Substitutions in a minibinder against Acinetobacter baumannii RuvC

The binder covered an exposed strand of the crossover junction endodeoxyribonuclease RuvC from Acinetobacter baumannii, together with a neighboring helix and a long loop. All structures and binding effects described here were computed, and none was measured.

Target sequence: MPLIIGIDPGSRLTGYGIIEKDGSKLRFVDAGTIRTETQEMPERLKRIFAGVERIVKFHGPTEAAVEQVFMAQNPDSALKLGQARGAAIAALVNLDLQVAEYTARQIKQSVVGYGAADKEQVQMMVMRLLNLTIKPQADAADALAAAICHAHASGSMSKLTVLNALGGMARGRSRSSSRRR

Starting minibinder, 64 residues: MSIYYSVFIDGISIERFFQADSKEEAIEDARAELEFFKEDASPEEKKELEKEYKEIVKEIEALQ

The two are predicted to dock like this:
């Protein structure tokens, strides 16, 4: 059964979440945040890269989901986020993971059932879908939401059967909903 | 229960959200992670990993 790592990139905190897809069921494996406390961006990127590598090596996920970032109000913030995102993706690709990207709207639609959901609604649904007893940290929860979105999409006919340009048509799939339980 | 603990190695700080049925299970998971990384570690890195494990155990035991 594939392990999926979700990444919520950030220049100060990068969230991660790991789930196992077991047919139509999702199982929580791990989640947390990689903290960067250096004043200089190169050191932050090094820590993000190394942190993602450590997590991937320990748990052995084979698929990754990363939230796409389209807009920031501040150009400096957008650049720093893009750099952090690049470091995380580079670490994943360096370890041969397939990386899929999802918008915030796609993640919300998949996890809650509509794209206009707020962050708290997404985080609460993550708890329910993964049978968590308390709410994870916001960044970890957002990363888990990306992983859940990927798990739902990989079971969807729209990604793998009709539009499968990369993987072939031999893989078995089932229809999935954006929420289970 | 949810368990947060920090892992610090090579300048990396990871706060882990961990759900376990007991403190004993969480400690066993922390030991498994330690042993996984020790396998390829230098003698000095092993010492640092053992120090991190002891701190993690203290945090787990202090929960609730």
């Amino acid at each position: 059964m594939p392990l999926i790592i979700g990444i919520d990139p950030g220049s100060r905190l990068t969230g991660y979440g790991i789930i196992e897809k077991d047919g139509s069921k999702l199982r929580f494996v791990d989640a947390g945040t990689i903290r960067t406390e250096t004043q200089e961006m190169p050191e932050r990127l090094k820590r993000i890269f190394a942190g993602v590598e450590r997590i991937v090596k320990f748990h052995g996920p084979t698929e990754a989901a990363v939230e796409q970032v389209f807009m920031a109000q501040n150009p400096d913030s957008a650049l720093k986020l893009g750099q952090a995102r690049g470091a995380a993706i580079a670490a994943l690709v360096n370890l041969d993971l397939q990386v899929a990207e999802y918008t915030a709207r796609q993640i919300k639609q998949s996890v809650v059932g509509y794209g206009a959901a707020d962050k708290e609604q997404v985080q609460m649904m993550v708890m329910r879908l993964l049978n968590l007893t308390i709410k994870p940290q916001a960044d970890a929860a957002d990363a888990l939401a990306a992983a859940i979105c990927h798990a739902h999409a990989s079971g969807s006919m729209s990604k793998l059967t009709v539009l499968n340009a990369l993987g072939g048509m031999a893989r078995g799939r089932s229809r999935s909903s954006s929420r289970r339980r | 229960m949810s368990i947060y603990y920090s892992v610090f190695i090579d300048g990396i700080s990871i706060e882990r959200f961990f759900q376990a049925d007991s403190k004993e299970e969480a400690i066993e998971d922390a030991r498994a992670e330690l042993e996984f990384f020790k396998e390829d570690a230098s003698p000095e890195e092993k010492k640092e990993l053992e120090k991190e494990y002891k701190e993690i155990v203290k945090e787990i035991e202090a929960l609730q």

The binder's second strand paired backbone to backbone with target Ala31, Thr33 and Arg35, while its first helix rested on target Arg54, Lys57 and Phe58. Each mutant was built from and compared with the reference, the best design up to that point.

1. The second-strand substitution p.Gln19Trp was predicted to weaken binding. Binder Gln19 had rested against target Phe28 and Leu132 and hydrogen-bonded to Asn131 and Thr133 in the target loop. The mutant could not be placed reliably, but a bulky indole probably could not reproduce the amide's bonds.

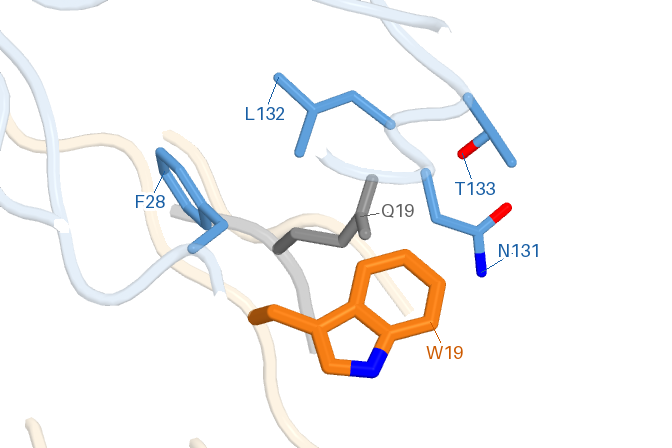
The p.Gln19Trp site near target Phe28, Asn131, Leu132 and Thr133, with the old side chain gray, the new one orange and target residues blue. Only one of the repeated predictions is pictured each time, with dashes for its possible hydrogen bonds; the text counts only contacts that most of the models share.

2. A mutant combining p.Tyr4His, p.Ile12Tyr, p.Arg16Tyr and p.Phe17Val came out behind in the prediction. Binder Arg16 had formed a salt bridge with target Asp30, which tyrosine cannot do, and binder Phe17 had sat among target Phe28, Ala31, Leu132, Ile134 and Pro136. The new arrangement was uncertain, and no single substitution could be blamed.

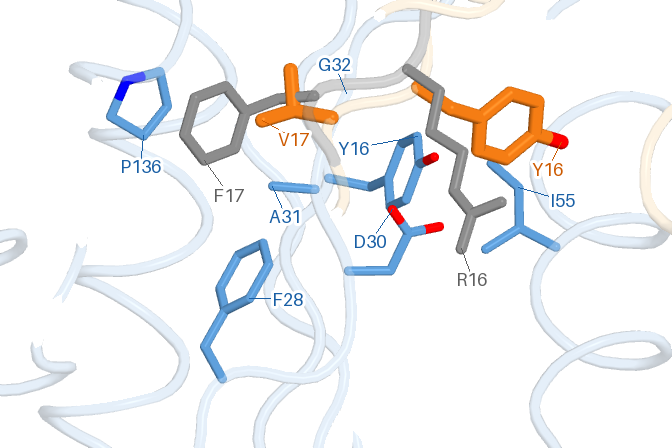
The p.Phe17Val and p.Arg16Tyr sites with target Phe28, Asp30, Ala31 and Pro136.

3. With p.Phe18Gln, in the second strand, the modelled interface improved greatly. The phenylalanine had made no lasting target contact, and the glutamine only grazed target Phe28 and Asp30. Elsewhere, binder Ser2 gained a hydrogen bond to the target Thr133 backbone. An amide may suit the vicinity of an aspartate better than a hydrophobic ring, but the contacts did not explain so large a gain. This mutant became the reference.

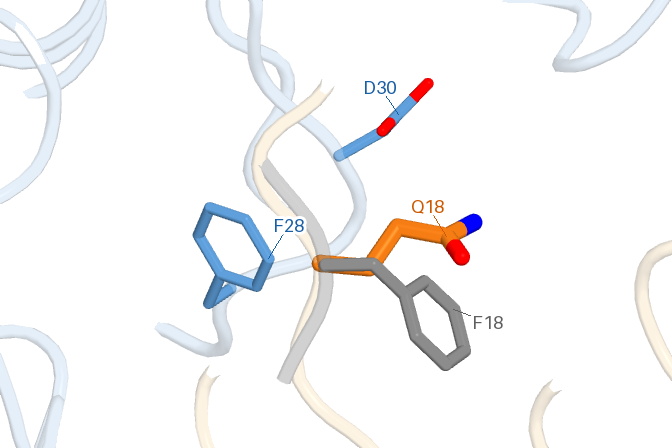
The p.Phe18Gln site beside target Phe28 and Asp30.

4. The calculation strongly disfavored p.Glu15Gln. This second-strand residue kept its backbone pairing with target Thr33, but traded its packing and backbone hydrogen bond with target Gln137 for a side-chain bond. Binder Ser2 also lost its bonds to target Thr133. The lost charge may have mattered in this setting, since binder Glu15 had formed a salt bridge with target Arg35 in the starting design.

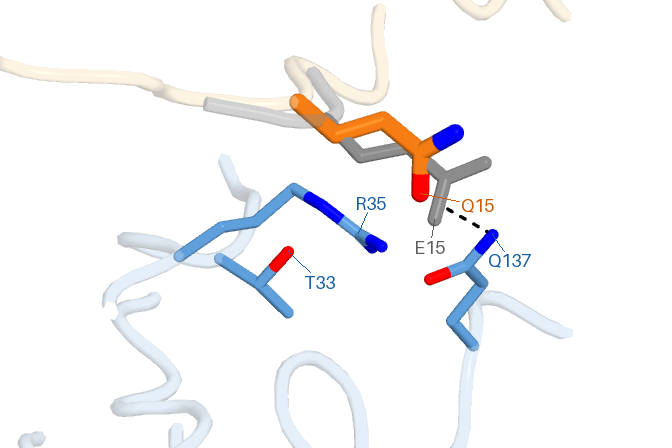
The p.Glu15Gln site with target Thr33, Arg35 and Gln137.

5. Together, p.Ile9Glu, p.Ile14Thr, p.Phe17His and p.Glu33Leu were predicted to diminish binding. Binder Glu9, in the first strand, gained a salt bridge to target Arg54. However, binder Thr14 no longer reached target Ile34, and binder His17 gave up packing against target Ala31, Leu132 and Ile134. The new charge pair may not have repaid the combined loss of nonpolar contact.

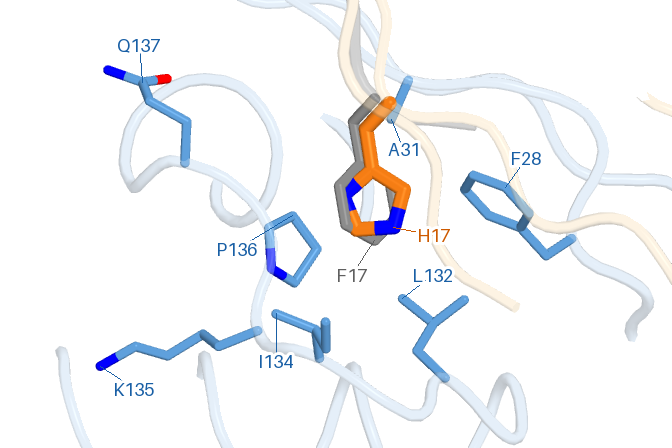
The p.Phe17His site among target Phe28, Ala31, Leu132, Ile134 and Pro136.

6. With p.Ile12Tyr alone, the modelled interface deteriorated sharply. The second-strand isoleucine had lain against Ala50 and Gly51 of the target helix. Tyrosine kept those contacts, reached target Ile34 and Arg47, and hydrogen-bonded to the target Gly51 backbone. Meanwhile, binder Ser2 and Tyr4 lost contacts with the target loop. Fitting the larger ring into this reference may have shifted the binder.

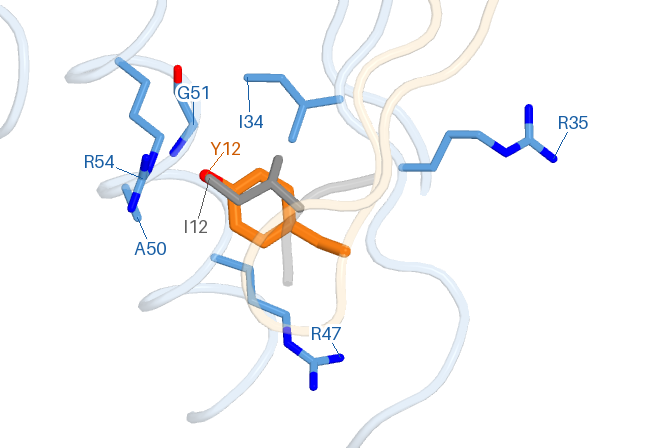
The p.Ile12Tyr site with target Ile34, Arg47, Ala50 and Gly51.

7. The mutant carrying p.Gln19Met, p.Glu33Arg, p.Phe37Gln and p.Leu49Trp came out far behind in the prediction. No dependable placement emerged, so its contacts were unknown. Methionine lacked the amide that had linked binder Gln19 to the target Asn131 backbone. The first helix also lost a ring that had covered target Arg54 and Phe58, and gained a positive charge near that arginine. Any of these changes could have contributed.

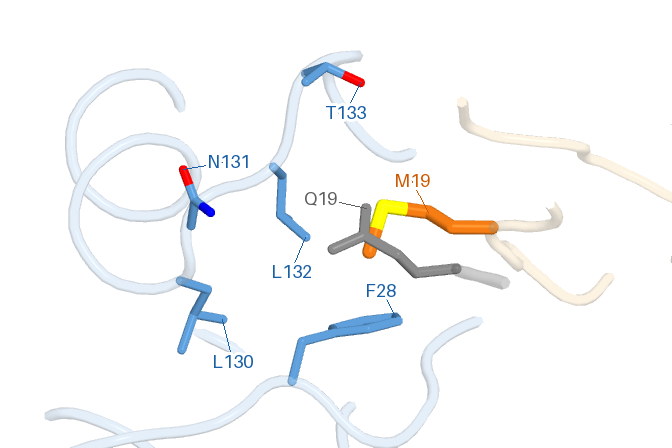
The p.Gln19Met site near target Phe28, Asn131, Leu132 and Thr133.

8. Predicted binding was essentially unchanged by p.Tyr4Ile, which was not carried forward. The first-strand tyrosine had lain along target Ile134, Pro136 and Gln137 and bonded to the loop backbone, whereas isoleucine only brushed target Ile134. Gains elsewhere, including a salt bridge from binder Glu33 to target Arg54, may have compensated.

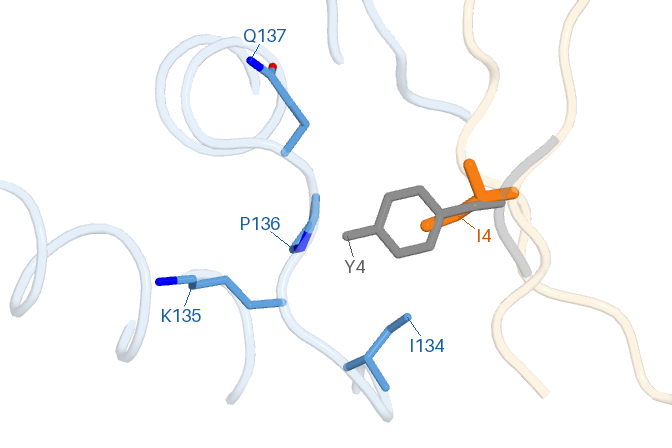
The p.Tyr4Ile site beside target Ile134, Lys135, Pro136 and Gln137.

9. Combining p.Tyr4Ile, p.Ile12Tyr, p.Phe17Thr and p.Pro43Glu was predicted to weaken binding greatly. Binder Ile4 scarcely met the target loop, and binder Thr17 kept only its backbone pairing and contact with target Pro136. Binder Tyr12 bonded to target Arg54, while binder position 43 stayed off the interface. Shrinking both loop-facing rings at once may have been costly, although p.Ile12Tyr had fared similarly alone.

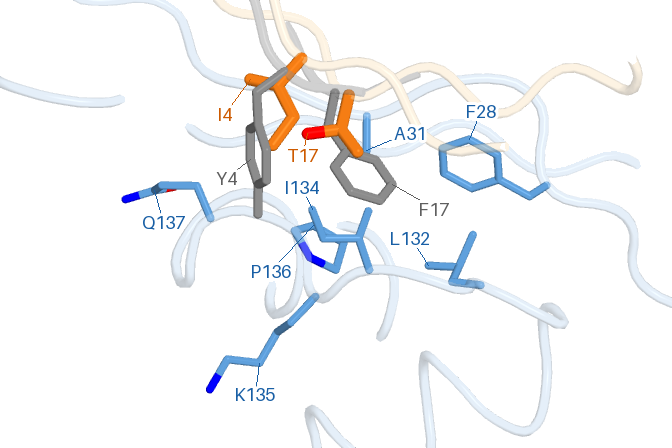
The p.Phe17Thr and p.Tyr4Ile sites with target Phe28, Ala31, Ile134 and Pro136.

10. The pair p.Ser13Glu and p.Glu33Phe was predicted to boost binding and was carried forward. Binder Glu13 kept the backbone pairing with target Arg35 and now also lay against that positively charged residue. Binder Phe33, in the first helix, touched target Ile55 as well as Phe58, a hydrophobic patch plausibly better suited to a ring than to a carboxylate. Either substitution could have supplied the gain, which came despite binder Ser2 losing its bonds to target Thr133.

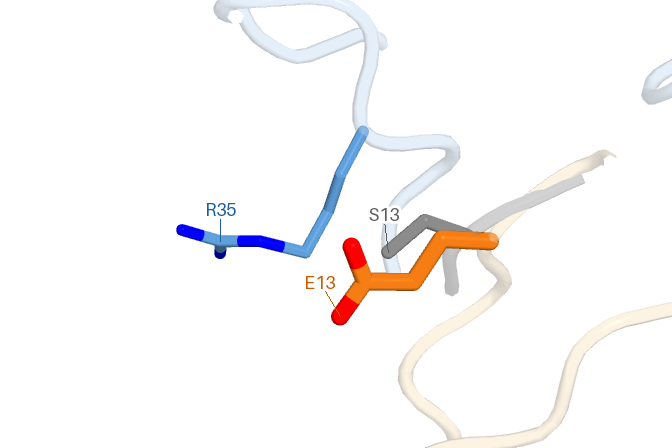
The p.Ser13Glu site next to target Arg35.

11. The first-helix substitution p.Ala32Phe came out about level in the prediction, and the reference stood. Alanine and phenylalanine both merely skimmed target Phe58, so the added bulk apparently found little to bury itself against.

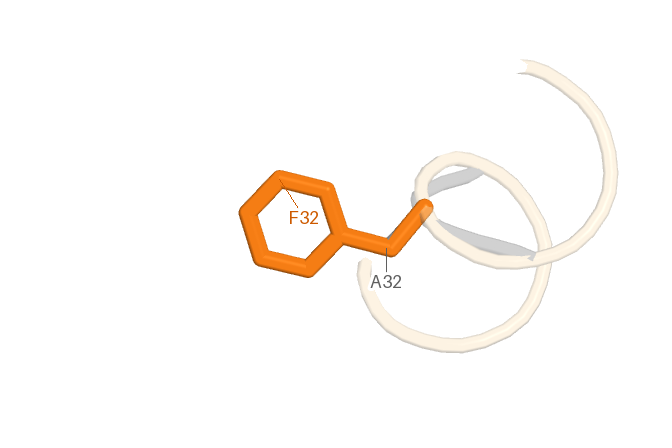
The p.Ala32Phe site, with no target residue near enough to be drawn.

12. The set p.Ile9Glu, p.Glu13Gln, p.Glu15Asn and p.Phe17Ile was disfavored by the calculation. Strand pairing survived, binder Glu9 formed a salt bridge with target Arg54, and binder Asn15 added a bond to target Thr33. Binder Ile17 retained only target Pro136 among the ring's packing partners. Reduced packing or the removal of negative charges near target Arg35 might have been responsible, but the effects were not separable.

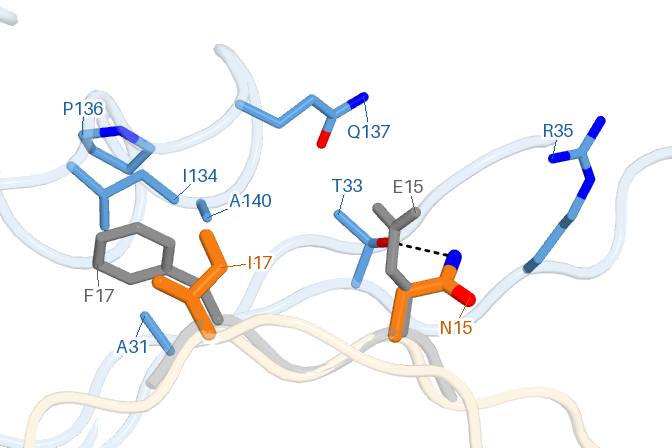
The p.Phe17Ile and p.Glu15Asn sites with target Ala31, Thr33, Arg35 and Pro136.

13. A mutant with p.Ile12Tyr, p.Glu15Gln, p.Phe17Val and p.Ala26Leu came out slightly ahead in the prediction and became the reference. Binder Tyr12 exchanged contact with target Arg54 for Thr36, and binder Gln15 gained packing and hydrogen bonds with target Gln137. Binder Val17 touched only target Ala31 and Pro136, but binder Tyr4 gained packing along the adjacent loop. Binder Leu26, like the alanine before it, made no persistent target contact. Since p.Ile12Tyr and p.Glu15Gln had each been strongly disfavored alone in an earlier reference, their effects seemed to depend on the surrounding sequence.

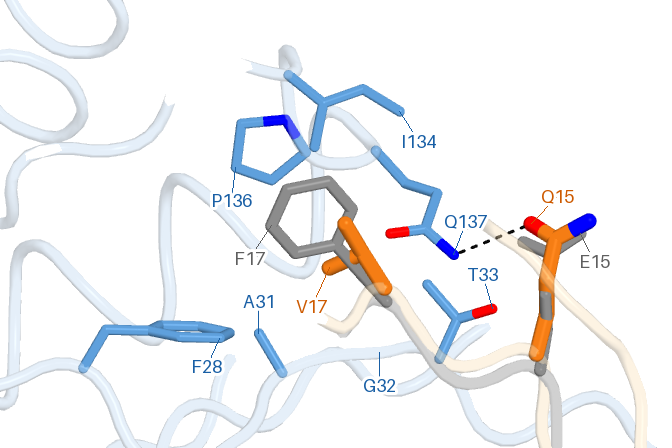
The p.Phe17Val and p.Glu15Gln sites with target Ala31, Thr33, Pro136 and Gln137.

14. With p.Tyr4Asn, p.Tyr12Leu, p.Val17Phe and p.Gln18Phe, the modelled interface deteriorated greatly. Binder Phe17 recovered its broad hydrophobic contacts, but binder Asn4 lacked the tyrosine's bonds to target Lys135 and Gln137. Binder Leu12 met target Arg54 instead of the patch around Ala50, and binder Phe18 lost the hydrogen bonds that glutamine had by then formed with target Val29 and Asp30. These losses together probably outweighed the restored packing.

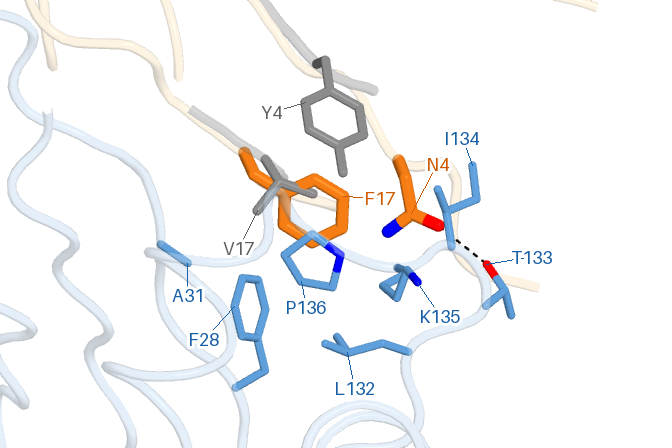
The p.Val17Phe and p.Tyr4Asn sites with target Phe28, Thr133, Ile134 and Pro136.

The best design overall was mutant 13, which came out far ahead of the start in the prediction and had a confidently modelled interface. It carried p.Ile12Tyr, p.Ser13Glu, p.Glu15Gln, p.Phe17Val, p.Phe18Gln, p.Ala26Leu and p.Glu33Phe.

Final sequence: MSIYYSVFIDGYEIQRVQQADSKEELIEDARAFLEFFKEDASPEEKKELEKEYKEIVKEIEALQ

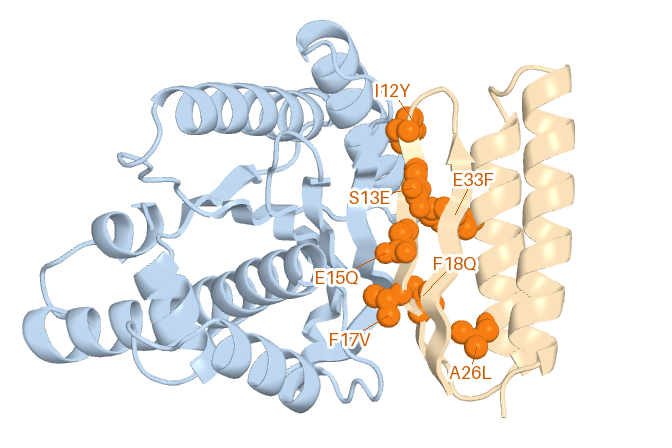
The whole final complex, with the target pale blue, the binder pale orange and side chains that differ from the start as orange spheres.

For this target, the predictions favored a strand pairing through binder positions 13, 15 and 17 with target Arg35, Thr33 and Ala31. Glutamine rather than phenylalanine at binder position 18 gave the only gain traceable to one substitution. Glutamate at 13 and phenylalanine at 33 were favored together. Hydrophobic binder residues Ile14, Phe33, Phe36 and Phe37 covered the target helix, while binder Gln19 and Tyr4 hydrogen-bonded to the loop, although isoleucine was tolerated at position 4.

The calculations argued against nonpolar replacements for binder Gln18 or Gln19, and disfavored every mutant that replaced both Tyr4 and Phe17. Binder Tyr12, Gln15 and Val17 were favored only jointly, alongside Leu26 and with Tyr4, Glu13 and Phe33 in place. Extra contacts at one position were a poor guide to predicted binding unless the rest of the interface was also considered.